# Minibinder variants against a Pseudomonadota Tc1-like transposase DDE domain-containing protein

The binder covered a mixed surface of helices, strands and loops on its target, a Tc1-like transposase DDE domain-containing protein from Pseudomonadota. Aromatic and aliphatic side chains lay there alongside charged ones, and the 88-residue minibinder met them mainly with its first two helices. All structures and outcomes described here were predicted by a structural model and remain experimentally unverified.

Target sequence: MRGLRDETHFRRSQEVAVFLREQETNGKFNIYFFDESGASLTPSIPYAWQEIGKTRELPSKRSKRLNILGFINRKNEGQCHFVEESVNSGHVIEAFDAFAARYAEEYAATKVPCLVVLDNAPTHHSGVFKAKIDDWIAQGVCLHYLPTYSPELNLIEILWRKLKYEWLPMSAYKSYGCLKENVKNILFLFGTKYKITFV

Starting binder sequence: SDDEPKPGDTPEQRKAKLLNRLGQFAFRVEVLRENDDDMELYDLLFALIKAIYAGDEAGKERALEKLREHFEEKGDKKHERMLKAILR

Each candidate was made by editing the best binder so far, called the template, and was compared with it.

## Candidate 1

The edits were glutamate 30 to glutamine, phenylalanine 46 to glycine and tyrosine 53 to arginine. In helix 1, Glu30 had hydrogen-bonded to target His144. In helix 2, Phe46 had rested against target Val16 and Phe19, and Tyr53 had contacted target Phe19, Gln23 and Asn26. Carrying these edits, the binder was predicted to interact far more weakly than the template. It could not be placed reliably. Glycine may have removed packing and loosened the helix, but no edit was isolated.

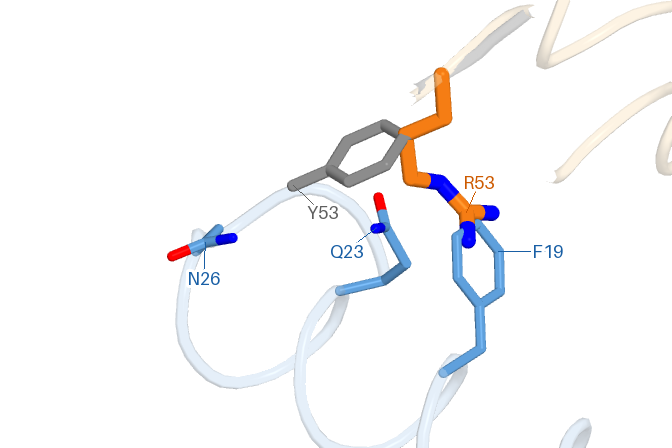
Tyrosine 53 to arginine, overlaid on the template pose near target Phe19, Gln23 and Asn26, with the old side chain gray, the new one orange and target residues blue. The close-ups each come from a single predicted structure, whose polar contacts are dashed; the text counts only contacts that most of the models share.

## Candidate 2

Arginine 33 to leucine, in a loop, accompanied tyrosine 42 to tryptophan in helix 2. Arg33 had only grazed target Asn120, Lys130 and Tyr145, as Tyr42 had target Val16 and His144. For this binder, the pair hindered predicted binding. No dependable pose emerged, and such faint original contacts did not explain the loss.

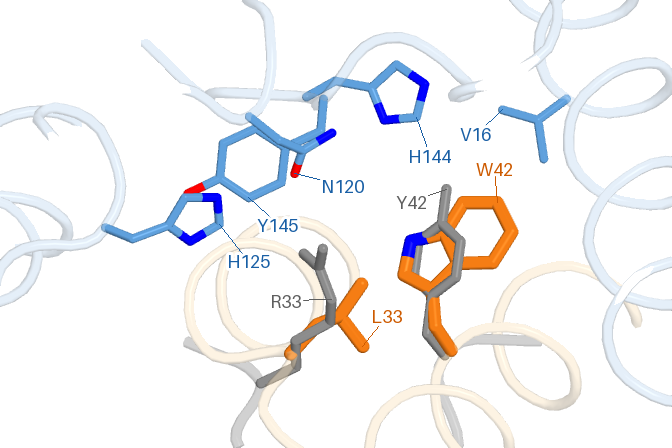
Tyrosine 42 to tryptophan and arginine 33 to leucine, overlaid on the template pose near target Val16, Asn120, His144 and Tyr145.

## Candidate 3

This candidate combined aspartate 2 to proline, glutamate 30 to isoleucine and leucine 32 to proline. Asp2 had formed a salt bridge with target Lys111, Glu30 had bonded to target His144, and Leu32 had leaned on target Lys130. Predicted affinity went down sharply, and the binding mode became uncertain. Proline lacks a backbone amide hydrogen and may have distorted the end of helix 1, compounding the removal of polar contacts.

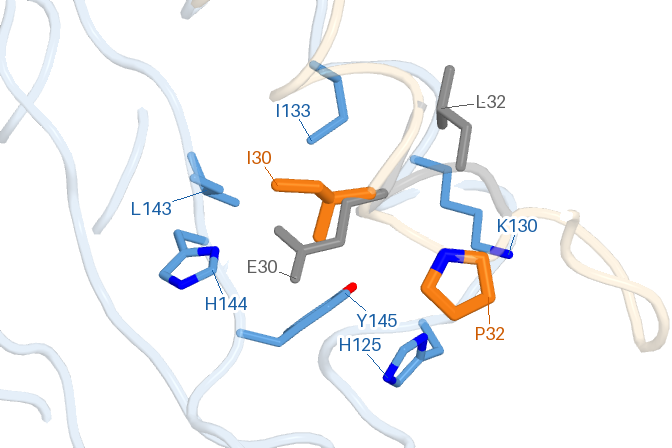
Glutamate 30 to isoleucine and leucine 32 to proline, overlaid on the template pose near target Lys130, Ile133 and His144.

## Candidate 4

Glutamate 30 to phenylalanine and lysine 50 to methionine replaced partners of target His144 and Phe19, respectively. The variant was computed to bind far less strongly than the template and had no trustworthy pose. Phenylalanine could not supply glutamate's hydrogen bond, although either edit might have been responsible.

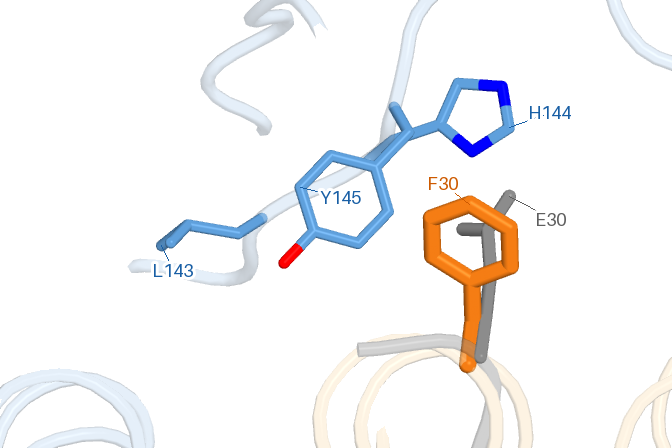
Glutamate 30 to phenylalanine, overlaid on the template pose near target Leu143, His144 and Tyr145.

## Candidate 5

Glycine 23 to threonine altered a helix 1 position that had no stable target contact. In summary, the prediction was a large improvement, and this candidate became the template. Thr23 packed against target Phe29, probably filling space that glycine had left empty. Binder Phe27 also reached target Val16, Glu30 bonded to the backbone of target Tyr145, and Gln24 shifted from target Ile137 to Pro113. Helix 2 gave up some packing against target Phe19 and Gln23.

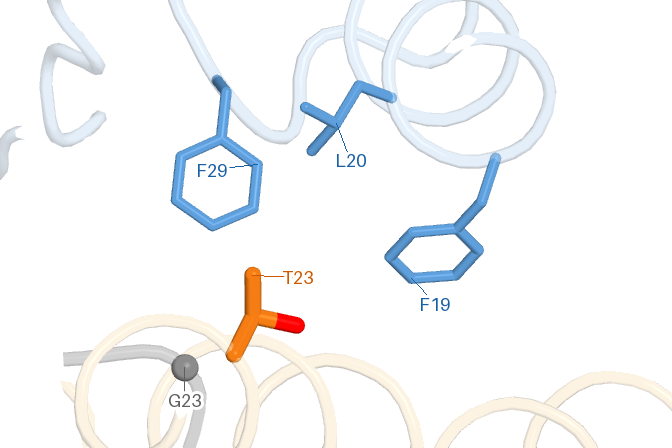
Glycine 23 to threonine, with target Phe19, Leu20 and Phe29.

## Candidate 6

The edits were threonine 23 to serine, leucine 32 to phenylalanine and arginine 33 to lysine. Thr23 had touched target Phe29, Leu32 had lain against target Lys130 and Ile133, and the Arg33 backbone had bonded to that same lysine. With this combination, modelled binding got much worse, and no reliable placement was found. Serine lacks threonine's methyl group, so poorer packing may have contributed.

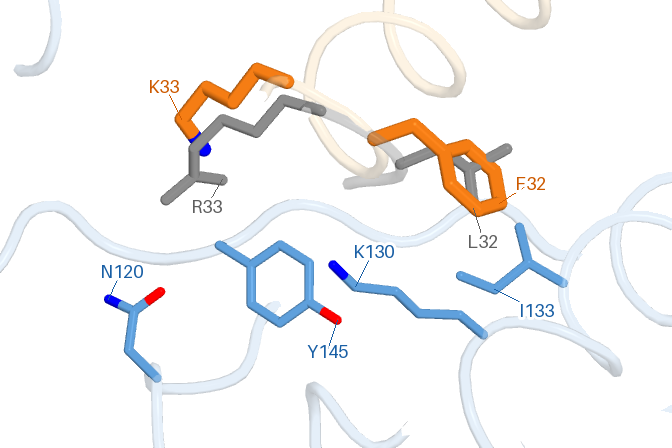
Leucine 32 to phenylalanine and arginine 33 to lysine, with target Asn120, Lys130, Ile133 and Tyr145.

## Candidate 7

Tyrosine 53 to asparagine shortened a residue that had packed against target Phe19 and hydrogen-bonded to target Glu22. Carrying this edit, the binder roughly matched the template in predicted strength, and the template was kept. Asn53 still touched Phe19 but made no bond to Glu22, suggesting that neither the ring nor that bond was essential.

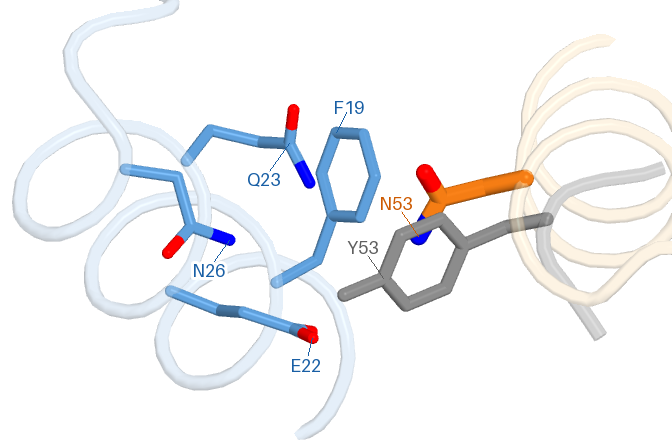
Tyrosine 53 to asparagine, with target Phe19, Glu22, Gln23 and Asn26.

## Candidate 8

Glutamate 30 to tryptophan was paired with isoleucine 49 to glutamate. Glu30 had bonded to target His144 and the Tyr145 backbone, while Ile49 had covered target Phe19. For this binder, the edits severely hindered predicted binding and left the pose unresolved. Both a bulky ring at a polar contact and a charge against an aromatic surface were plausible causes.

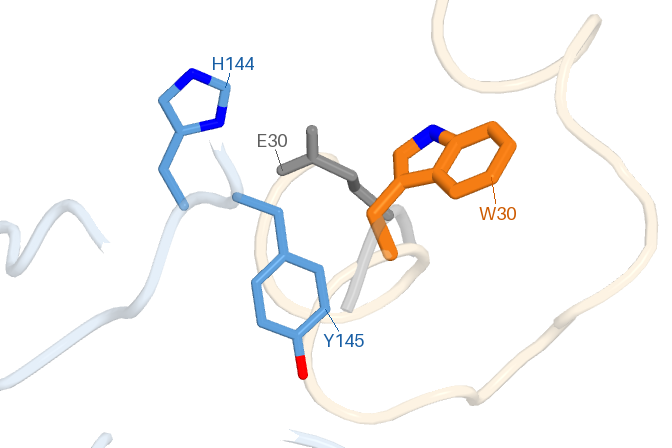
Glutamate 30 to tryptophan, overlaid on the template pose near target His144 and Tyr145.

## Candidate 9

Valine 31 to leucine enlarged a helix 1 residue seated among target Ile133, Leu143 and Tyr145. Predicted affinity went down. Leu31 kept the same neighbours, but binder Glu30 lost its bond to the target backbone and Gln24 left target Pro113. The longer side chain may have nudged the helix out of a snug fit.

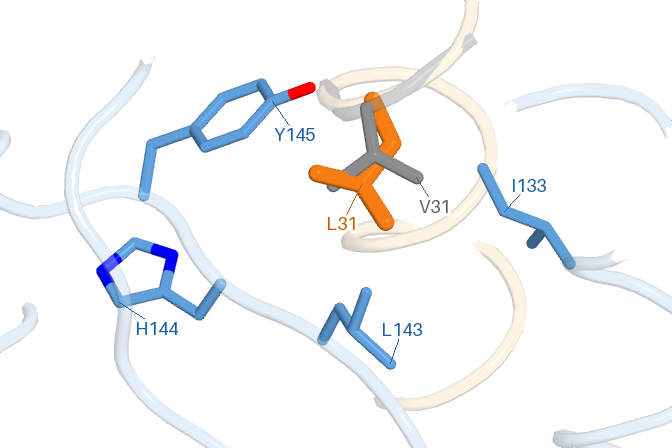
Valine 31 to leucine, with target Ile133, Leu143, His144 and Tyr145.

## Candidate 10

Lysine 50 to serine replaced the helix 2 residue that had formed a salt bridge with target Glu15. The variant was expected to bind far less strongly than the template. Ser50 made no lasting contact, and the bond from binder Glu30 to the target backbone also disappeared. A long, positive side chain was probably needed to reach and complement the target's glutamate.

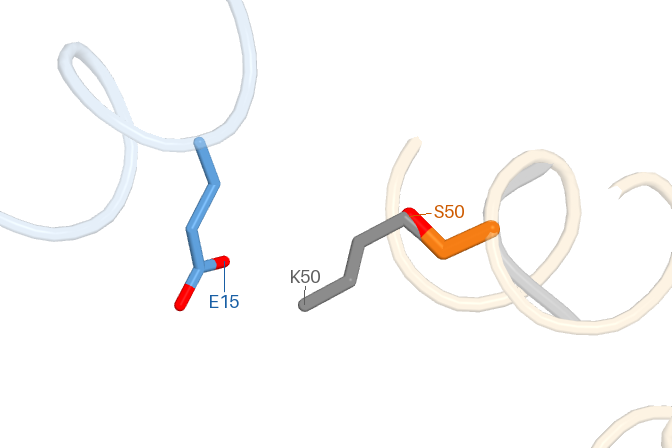
Lysine 50 to serine, with target Glu15.

## Candidate 11

Glutamine 24 to methionine changed a helix 1 residue lying against target Pro113 and Cys142. Overall, the prediction was a roughly neutral change, and the edit was not retained. Met24 touched target Ile137, Gly140 and Cys142. Binder Asn20 gained a bond to the target backbone while Glu30 lost its own, so gains and losses may have cancelled.

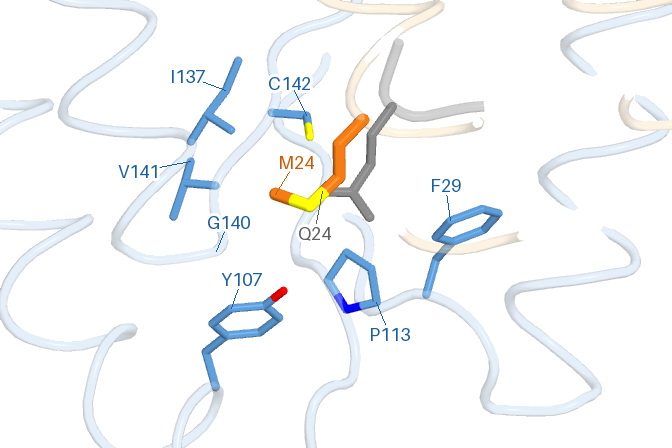
Glutamine 24 to methionine, with target Pro113, Ile137, Gly140 and Cys142.

## Candidate 12

Leucine 32 to phenylalanine was made alone, where leucine had contacted target Lys130 and Ile133. With this edit, computed binding got worse. Phe32 kept both partners, but binder Arg28 parted from target Ile137, and Gln24 from target Pro113. The rigid ring probably fitted less well. The loss was smaller than in candidate 6, implying that the accompanying edits there had added to it.

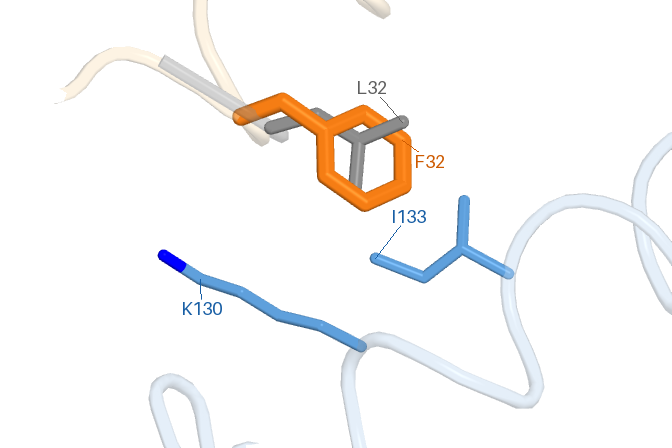
Leucine 32 to phenylalanine, with target Lys130 and Ile133.

## Candidate 13

Helix 1 received threonine 23 to tryptophan, phenylalanine 27 to histidine and valine 31 to tyrosine. Thr23 had met target Phe29; Phe27, target Val16, Leu20, Leu115 and His144; and Val31, target Ile133, Leu143 and Tyr145. Carrying these edits, the binder formed a weaker predicted interaction than the template. It also adopted a different pose, with Trp23 on target Val16 and His144, His27 on target Pro147, and Tyr31 on target Tyr149. The reshaped face apparently no longer matched its hydrophobic site.

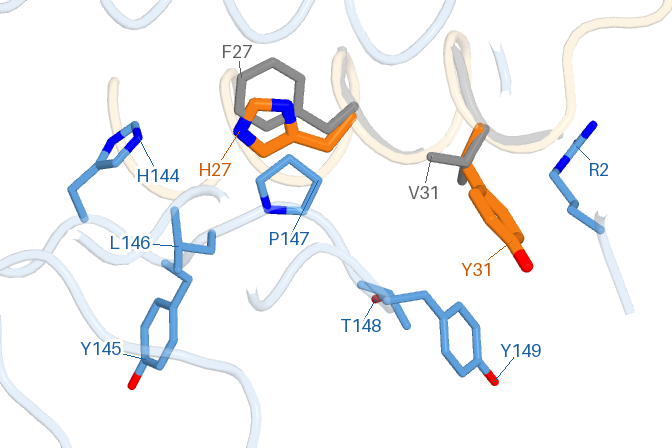
Phenylalanine 27 to histidine and valine 31 to tyrosine near target Pro147 and Tyr149, with the old binder overlaid on the new pose.

## Candidate 14

Glutamine 24 to isoleucine came with alanine 47 to aspartate. Gln24 had touched target Pro113 and Cys142, whereas Ala47 in helix 2 had no consistent partner. For this binder, the pair helped predicted binding, and both edits entered the template. Ile24 packed against target Pro113 and Ile137, and Asp47 formed a salt bridge with target Arg12. Nonpolar packing, charge pairing or both could have supplied the gain.

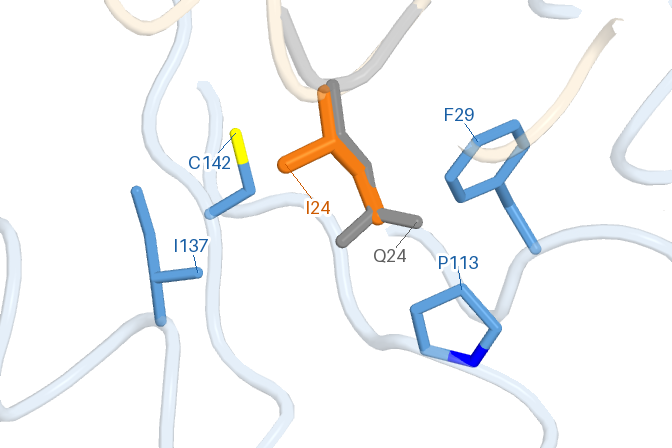
Glutamine 24 to isoleucine, with target Phe29, Pro113, Ile137 and Cys142.

## Candidate 15

Arginine 33 to alanine trimmed the loop residue whose backbone had bonded to target Lys130. Predicted affinity fell. Ala33 held no stable contact, and binder Phe27 exchanged target Val16 and His144 for Phe29, among other shifts. Because alanine has the same backbone groups, the effect was probably indirect, perhaps through the shape of the loop.

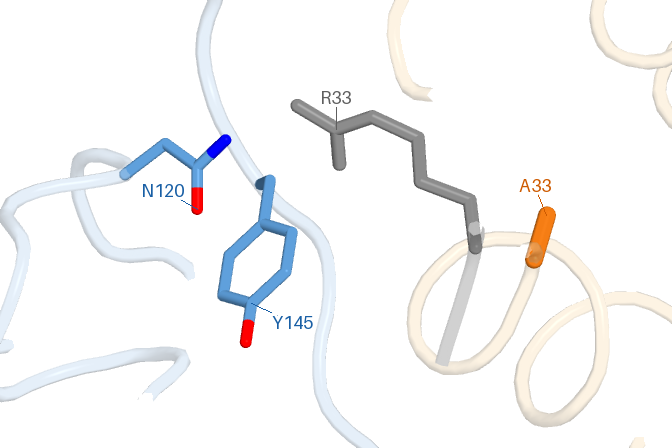
Arginine 33 to alanine, with target Asn120 and Tyr145.

## Candidate 16

Lysine 66 to alanine altered a helix 3 residue without a regular target partner. The variant was modelled to bind about as strongly as the template, which was kept. Ala66 also made no contact, consistent with a position outside the interface.

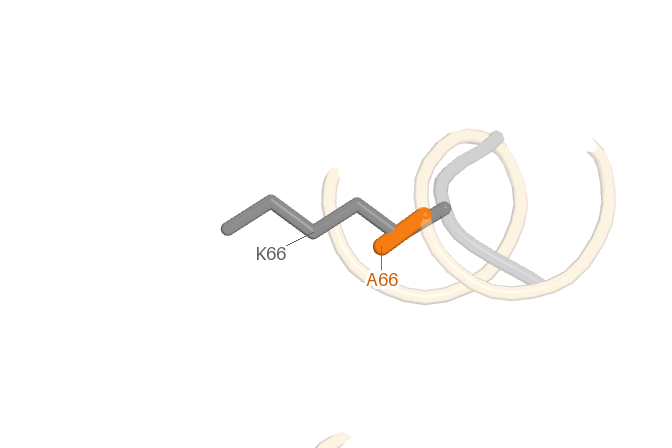
Lysine 66 to alanine, with no target residue near enough to be drawn.

## Candidate 17

The edits were arginine 28 to tryptophan, phenylalanine 46 to histidine and isoleucine 49 to leucine. Arg28 had formed a salt bridge with target Asp134 and touched target Ile137. Phe46 had covered target Glu15, Val16 and Phe19, the last shared with Ile49. In summary, the prediction was a large setback, without a credible pose. Removing the charge pair and disturbing hydrophobic packing may both have mattered.

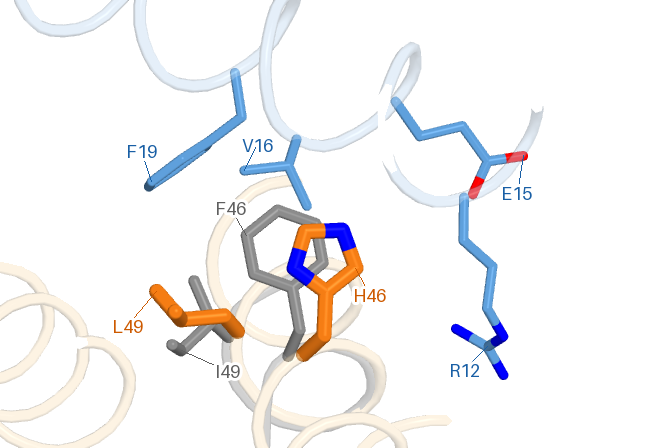
Phenylalanine 46 to histidine and isoleucine 49 to leucine, overlaid on the template pose near target Arg12, Glu15, Val16 and Phe19.

## Candidate 18

This candidate combined asparagine 20 to lysine, arginine 33 to alanine and tyrosine 42 to phenylalanine. Asn20 in helix 1 had only skimmed target Lys28, Phe29 and Pro113, as Tyr42 had target Val16 and His144. The Arg33 backbone had bonded to target Lys130. With these edits, predicted binding got better, and all three were retained.

Lys20 packed against target Tyr107 and Pro113 and hydrogen-bonded to target Tyr107 and the Lys111 backbone. Phe42 settled on target Val16, while Ala33 scarcely reached target Lys130. Binder Ile24 moved from target Pro113 and Ile137 to Phe29. Since Ala33 alone had been unfavourable, the gain probably came from Lys20, Phe42 or both.

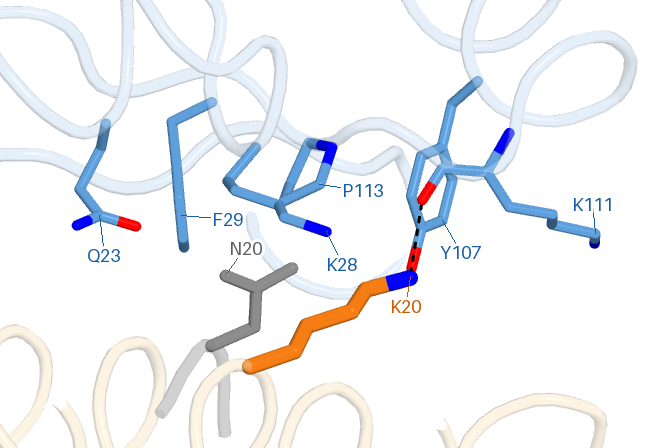
Asparagine 20 to lysine, with target Phe29, Tyr107, Lys111 and Pro113.

## The final design and what the target wanted

Candidate 18 was the best design overall, with a confidently modelled interface and far better predicted binding than the start. It carried Lys20, Thr23, Ile24, Ala33, Phe42 and Asp47.

Final binder sequence: SDDEPKPGDTPEQRKAKLLKRLTIFAFRVEVLAENDDDMELFDLLFDLIKAIYAGDEAGKERALEKLREHFEEKGDKKHERMLKAILR

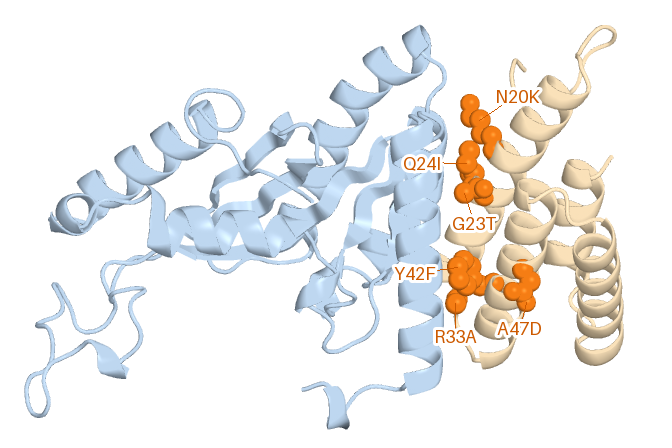
The final complex, with the target pale blue, the binder pale orange and side chains that differ from the start as orange spheres.

On helix 1, the predictions favoured closely fitted packing: Thr23 and Ile24 against target Phe29, Phe27 among target Val16, Leu20 and Leu115, and Val31 and Leu32 around target Ile133. Single edits supported threonine over glycine at 23 and argued against the larger residues tried at 31 and 32. On helix 2, the favoured design covered target Val16 and Phe19 with nonpolar Phe42, Phe46 and Ile49.

Around this core, the predictions favoured complementary polar groups, most clearly binder Lys50 opposite target Glu15. Binder Asp43 and Asp47 paired with target Arg12, Arg28 with target Asp134, and Asp2 with target Lys111, while Lys20 and Glu30 bonded to target side chains and backbone. Binder positions 53 and 66 tolerated smaller residues. The predictions disfavoured shortening Lys50 to serine and crowding the helix 1 face. They also went strongly against every candidate that replaced Glu30 or Phe46 or put proline in helix 1, although those edits were never tested alone.